Student: A glutamine on the target, ureidoglycolate lyase, hydrogen-bonds directly to the backbone of this 76-residue helical minibinder.

The target's sequence is: MRILSIEPLSKAAFAPFGEVIETEGSDYFMINGGSTRRYHALAEVQTSAPEDRAIVSIFVARALPMPLTIRMLERHPLGSQAFVPLRGNPFLIVVAPPGDAPRPEQVRVFLGNGRQGVNYQRGVWHHPVLALLDDDEFLVIDRSGAGPNCDEHFFGEDEQLLLHRP

The starting binder's sequence is: SEYEQMRPFTLRSMEAALKFFGEARARPDVANSPAFRAGLRGKAESRKARLEAAAKKYGVPEEFEEFARRLERILQ

How do the two fit together?

Tutor: That glutamine is target Gln121. The binder's third helix lies against it and the nearby Ala15, Pro16, Phe17 and Pro97, while its first helix covers target Asp27 through Ile31, plus His40. All structures and binding outcomes here are computed, with no experimental measurement behind them. Each mutant is made from, and compared with, the incumbent, the best design so far.

Student: Binder Gly39, in the third helix, has a backbone hydrogen bond to target Gln121. Would p.Gly39His bind any differently from the incumbent?

Tutor: Yes, far more weakly, by prediction. The mutant has no reliable placement on the target. Glycine probably allows a close approach that a histidine ring obstructs.

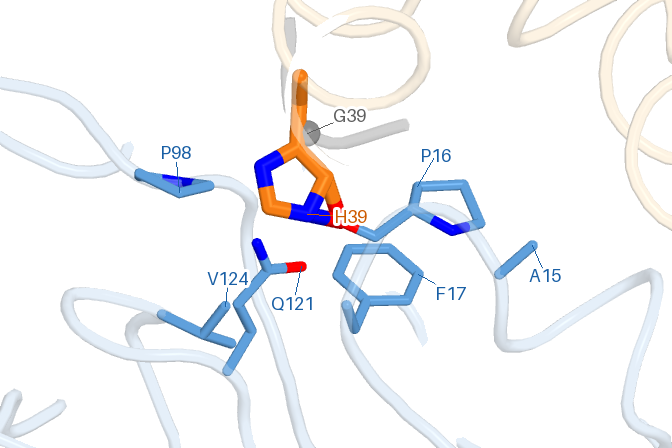
The p.Gly39His site, with the old residue in gray, the new in orange, and target residues including Pro16, Phe17 and Gln121 in blue. Each close-up shows one of several predicted models, with close polar atoms joined by dashes; a bond that most other predictions lack is treated as absent in the text.

Student: Binder Glu2, early in the first helix, rests against target Ile31. Is p.Glu2Ala a good or bad idea for binding?

Tutor: A bad idea; predicted binding drops sharply. No dependable complex emerges, so the cause is uncertain, though alanine gives up both reach and charge.

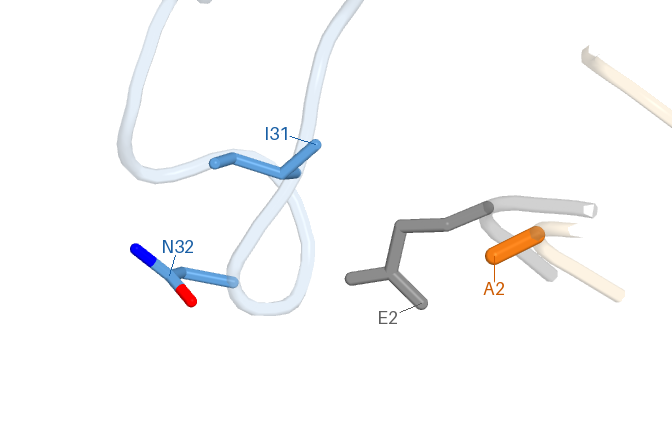
The p.Glu2Ala mutant laid onto the earlier pose, beside target Ile31 and Asn32.

Student: Back at binder Gly39 and its bond to target Gln121, is p.Gly39Asn going to bind worse?

Tutor: Yes, it is predicted to be much worse, and its position on the target is unresolved. Even a modest polar side chain may be too much here.

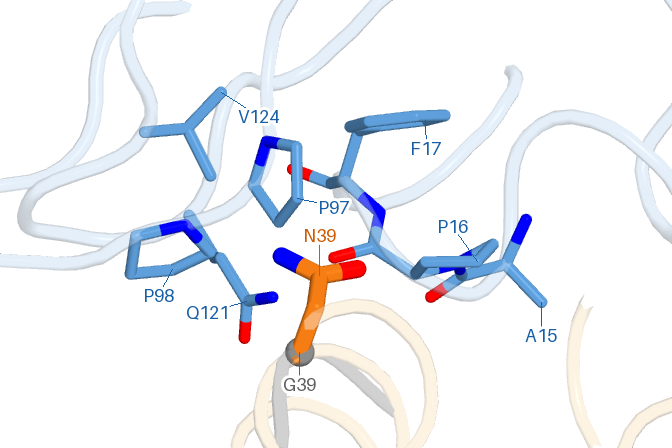
The p.Gly39Asn mutant overlaid on the earlier pose, near target Pro16, Pro97 and Gln121.

Student: Binder Phe36, in the third helix, touches target Pro16, Phe17, Pro97, Gln106 and Arg108. Would p.Phe36Gln change binding?

Tutor: Yes, modelled binding is far weaker, with no convincing bound arrangement. The prolines and phenylalanine form a nonpolar patch, where an amide would probably shed water without finding good hydrogen-bond partners.

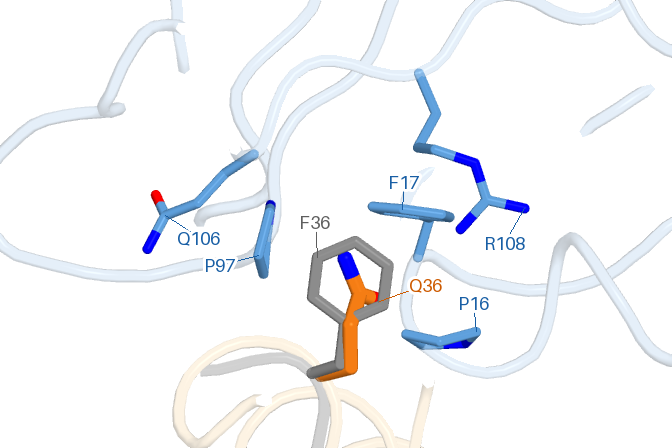
The p.Phe36Gln mutant placed on the earlier pose, with target Pro16, Phe17 and Pro97.

Student: Binder Val30, in the second helix, only grazes target Pro16. Good idea or bad, p.Val30Glu?

Tutor: Bad; computed affinity falls steeply, and the docking becomes uncertain. So light a contact doesn't explain that. Perhaps valine supports the binder's own fold, or a charge is unwelcome beside the nonpolar patch.

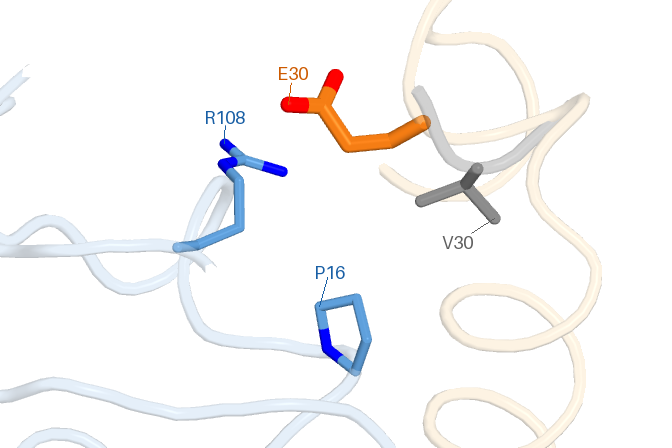
The p.Val30Glu mutant laid onto the earlier pose, near target Pro16 and Arg108.

Student: With p.Glu2Ile, the binder's contact to target Ile31 passes to a branched hydrophobic residue. Will it bind worse?

Tutor: Yes, far worse in the prediction, which finds no trustworthy pose. Offering a greasy side chain to a greasy neighbour apparently cannot replace what glutamate does.

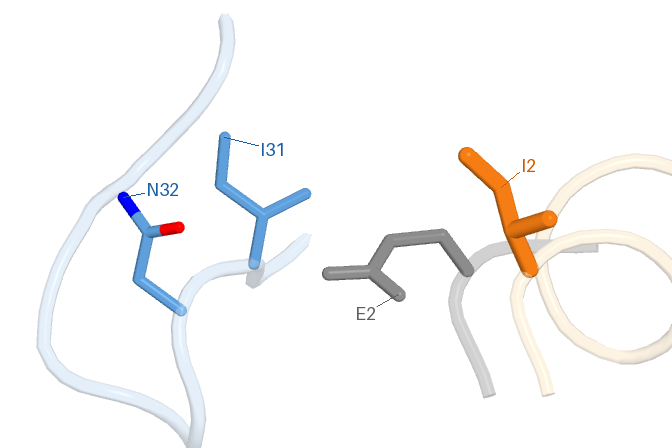
The p.Glu2Ile mutant overlaid on the earlier pose, with target Ile31 and Asn32.

Student: Binder Arg12, in the first helix, forms a salt bridge with target Asp27 and a hydrogen bond to the backbone of target Tyr28. Would p.Arg12Tyr bind differently?

Tutor: Yes, it is expected to bind much more weakly, and it cannot be placed with confidence. Tyrosine lacks the positive charge and probably cannot serve both partners as arginine does.

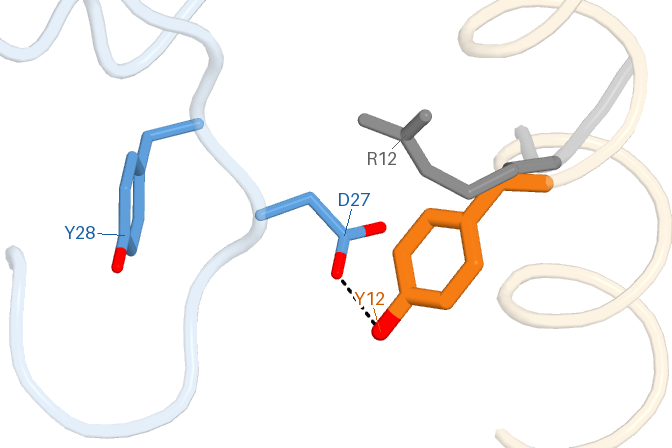
The p.Arg12Tyr edit beside target Asp27 and Tyr28.

Student: What about p.Glu2Met, putting a long, flexible side chain where the binder meets target Ile31: good idea or bad?

Tutor: Bad; predicted binding drops a long way, again without a settled pose. Alanine, isoleucine and methionine all fare poorly, which the Ile31 contact doesn't explain. The negative charge may matter, perhaps by stabilizing the start of the helix.

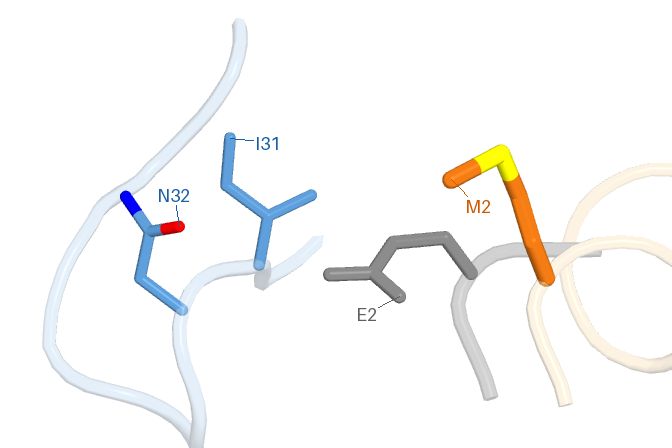
The p.Glu2Met mutant placed on the earlier pose, near target Ile31 and Asn32.

Student: Is p.Phe36Met going to bind worse, replacing the binder's ring on the patch around target Pro16?

Tutor: No, better by prediction, and it becomes the incumbent. Met36 keeps target Pro16, Phe17 and Pro97 but leaves Gln106 and Arg108, while binder Arg50 loses its hydrogen bond to the backbone of target Ala41. Lost contacts hardly explain a gain, but a flexible nonpolar chain may fit the patch more comfortably than a rigid ring.

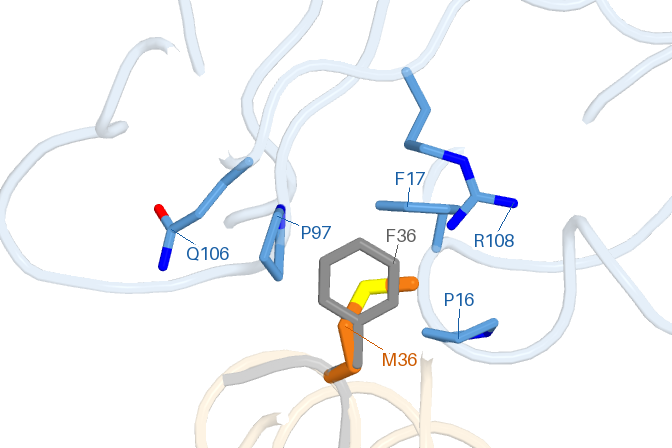
The p.Phe36Met edit among target Pro16, Phe17, Pro97, Gln106 and Arg108.

Student: Binder Gly42, in the third helix, just brushes target Gln121. Would p.Gly42Ile make a difference?

Tutor: No, essentially none to computed binding, so Gly42 stays. Isoleucine settles against target Pro98 and Gln121. There seems to be room here, but little reward for filling it.

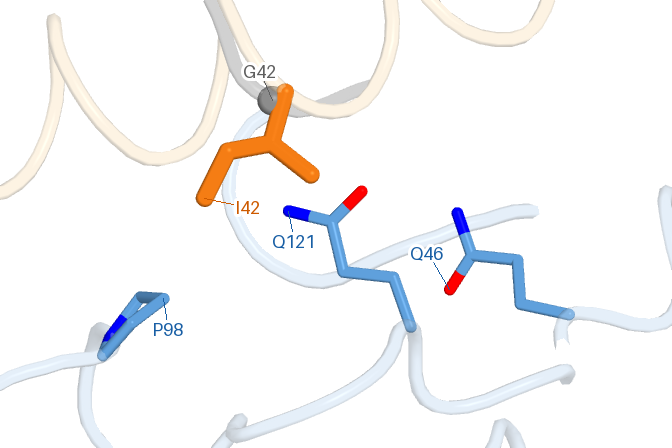
The p.Gly42Ile edit with target Gln46, Pro98 and Gln121.

Student: And p.Gly39Leu, a nonpolar residue where the binder's backbone bonds to target Gln121: good idea or bad?

Tutor: Bad; expected affinity plunges, and no clear binding mode remains. Histidine, asparagine and leucine differ in chemistry yet share an outcome, suggesting a simple lack of space.

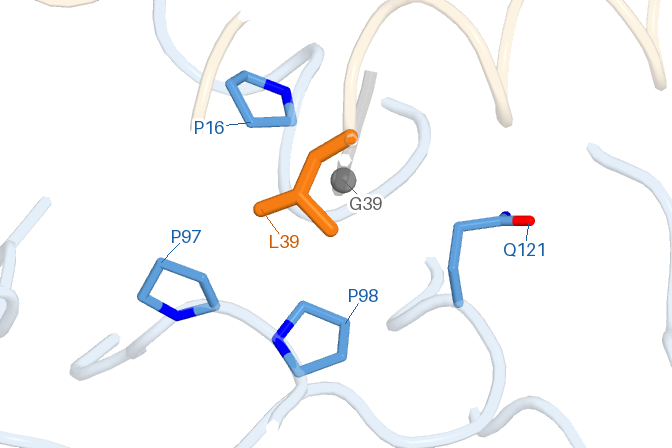
The p.Gly39Leu edit near target Pro16, Pro97, Pro98 and Gln121.

Student: Binder Met36 lies on target Pro16, Phe17 and Pro97. Will p.Met36Arg bind worse?

Tutor: Yes, much worse as modelled, with no credible pose. Arginine and glutamine are both flexible, so methionine's advantage over them probably lies in being nonpolar.

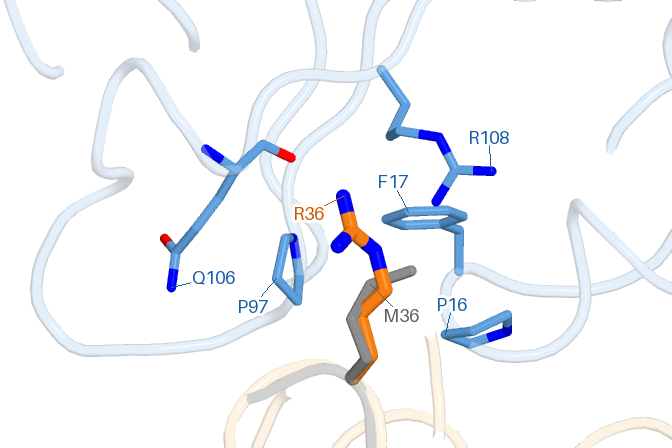
The p.Met36Arg mutant laid onto the earlier pose, with target Pro16, Phe17, Pro97 and Arg108.

Student: In the incumbent, Arg47 of the third helix has a salt bridge and a backbone hydrogen bond to target Glu44. Would p.Arg47Asn bind any differently?

Tutor: Yes, predicted binding is far weaker. Asn47 holds no steady contact, and the binder shifts: its Phe9 and Arg12 lose target Tyr28, and its Arg27 loses target Ala12. The long, positive side chain may help position the whole binder.

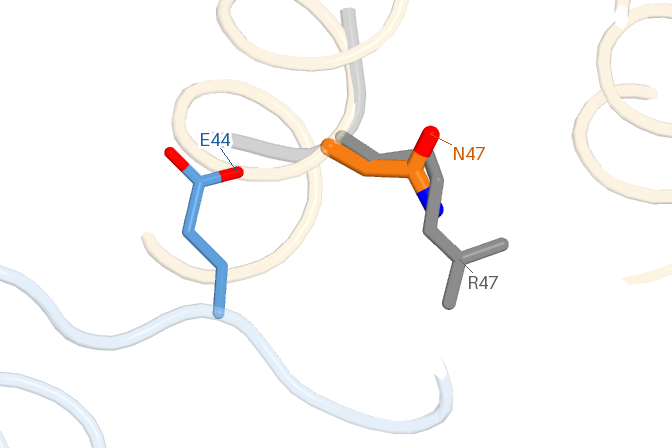
The p.Arg47Asn edit beside target Glu44.

Student: Binder Phe20, in the first helix, leans on target Lys11, Ala12 and Ala15. Is p.Phe20Leu a good or bad idea?

Tutor: A good idea; predicted affinity rises, and Leu20 joins Met36 in the incumbent. It keeps target Lys11 and Ala12 but releases Ala15. Binder Arg27 trades target Ala12 for a salt bridge with Glu7, binder Leu40 gains target Pro16, and binder Arg50 leaves target Ala41. The smaller side chain may let its neighbours settle more favorably.

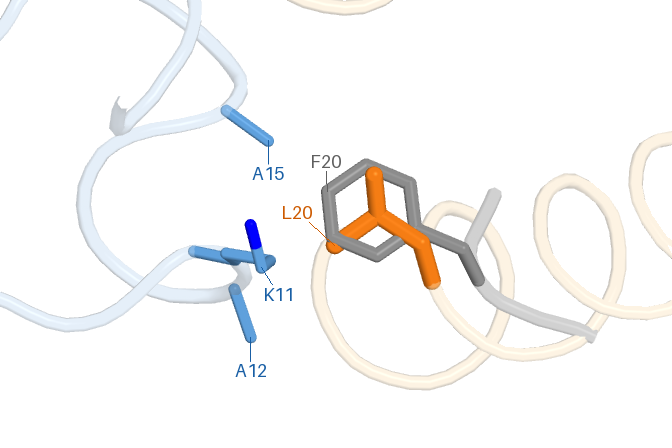
The p.Phe20Leu edit with target Lys11, Ala12 and Ala15.

Student: Binder Asp29, in the second helix, makes a salt bridge with target Arg108. Is p.Asp29Glu going to bind worse?

Tutor: No, about equally in the prediction, so Asp29 stays. Glutamate keeps the bridge and adds packing against Arg108, but approaches the negative charge of target Glu7. Those effects may cancel.

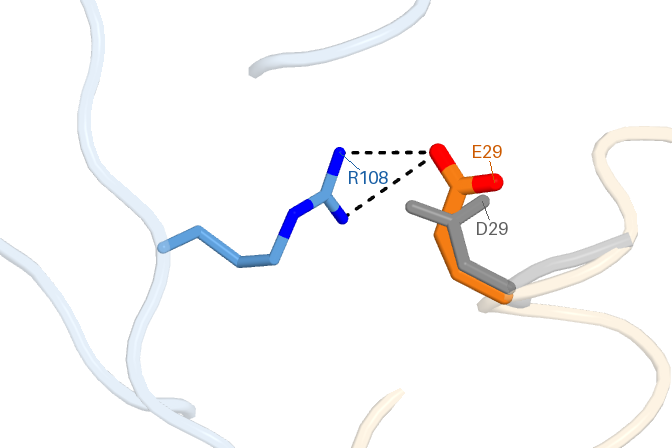
The p.Asp29Glu edit beside target Arg108.

Student: Binder Lys43, in the third helix, runs along target Ala15, Gly18 and Glu19, and its backbone bonds to target Gln121. Would p.Lys43Val bind differently?

Tutor: Yes, more strongly as computed, and the edit is kept. Val43 retains the backbone bond and nestles against target Gly18 and Gln121, while binder Arg47 gains a salt bridge with target Glu19. Removing the long, positive lysine plausibly frees that glutamate for the arginine.

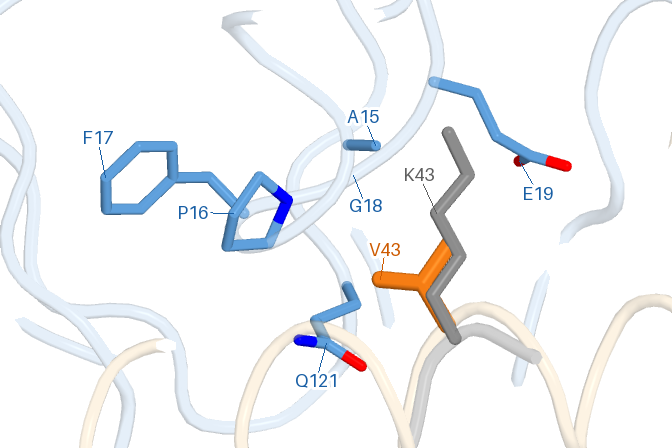
The p.Lys43Val edit among target Ala15, Gly18, Glu19 and Gln121.

Student: Which design comes out best overall?

Tutor: The one carrying p.Phe20Leu/p.Phe36Met/p.Lys43Val, predicted to bind far better than the start, with a confidently modelled interface.

Its sequence is: SEYEQMRPFTLRSMEAALKLFGEARARPDVANSPAMRAGLRGVAESRKARLEAAAKKYGVPEEFEEFARRLERILQ

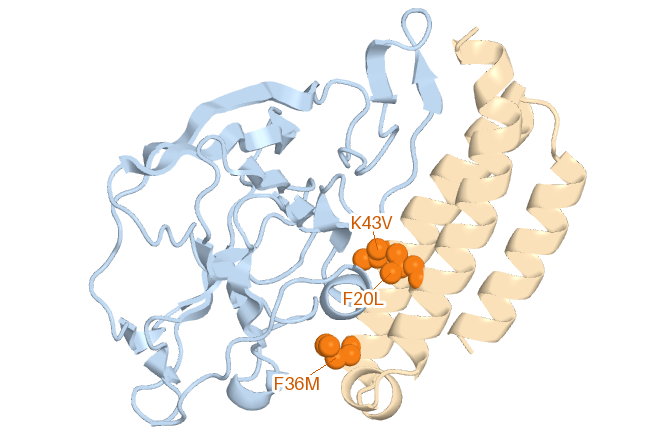
The whole final complex, with the target in pale blue, the binder in pale orange and the side chains of p.Phe20Leu/p.Phe36Met/p.Lys43Val as orange spheres.

Student: So what does this target want from a binder?

Tutor: The predictions favor a close-lying third helix with moderately sized nonpolar side chains. On the binder, that means methionine at 36 for target Pro16, Phe17 and Pro97, glycine at 39 and valine at 43 with their backbones bonded to target Gln121, and, in the first helix, leucine at 20 against target Lys11 and Ala12.

Around these, they favor complementary charges: binder Arg12 with target Asp27, binder Arg47 and Arg50 toward target Glu19 and Glu44, and either acid at binder position 29 for target Arg108. Binder Gln5, Met6 and Phe9 cover the area around target Phe29, though no mutant tests them.

They disfavor added bulk at binder position 39, polar or charged residues at 36, and loss of the arginines at 12 and 47. Binder Glu2 and Val30 also look worth keeping, although their contacts don't show why.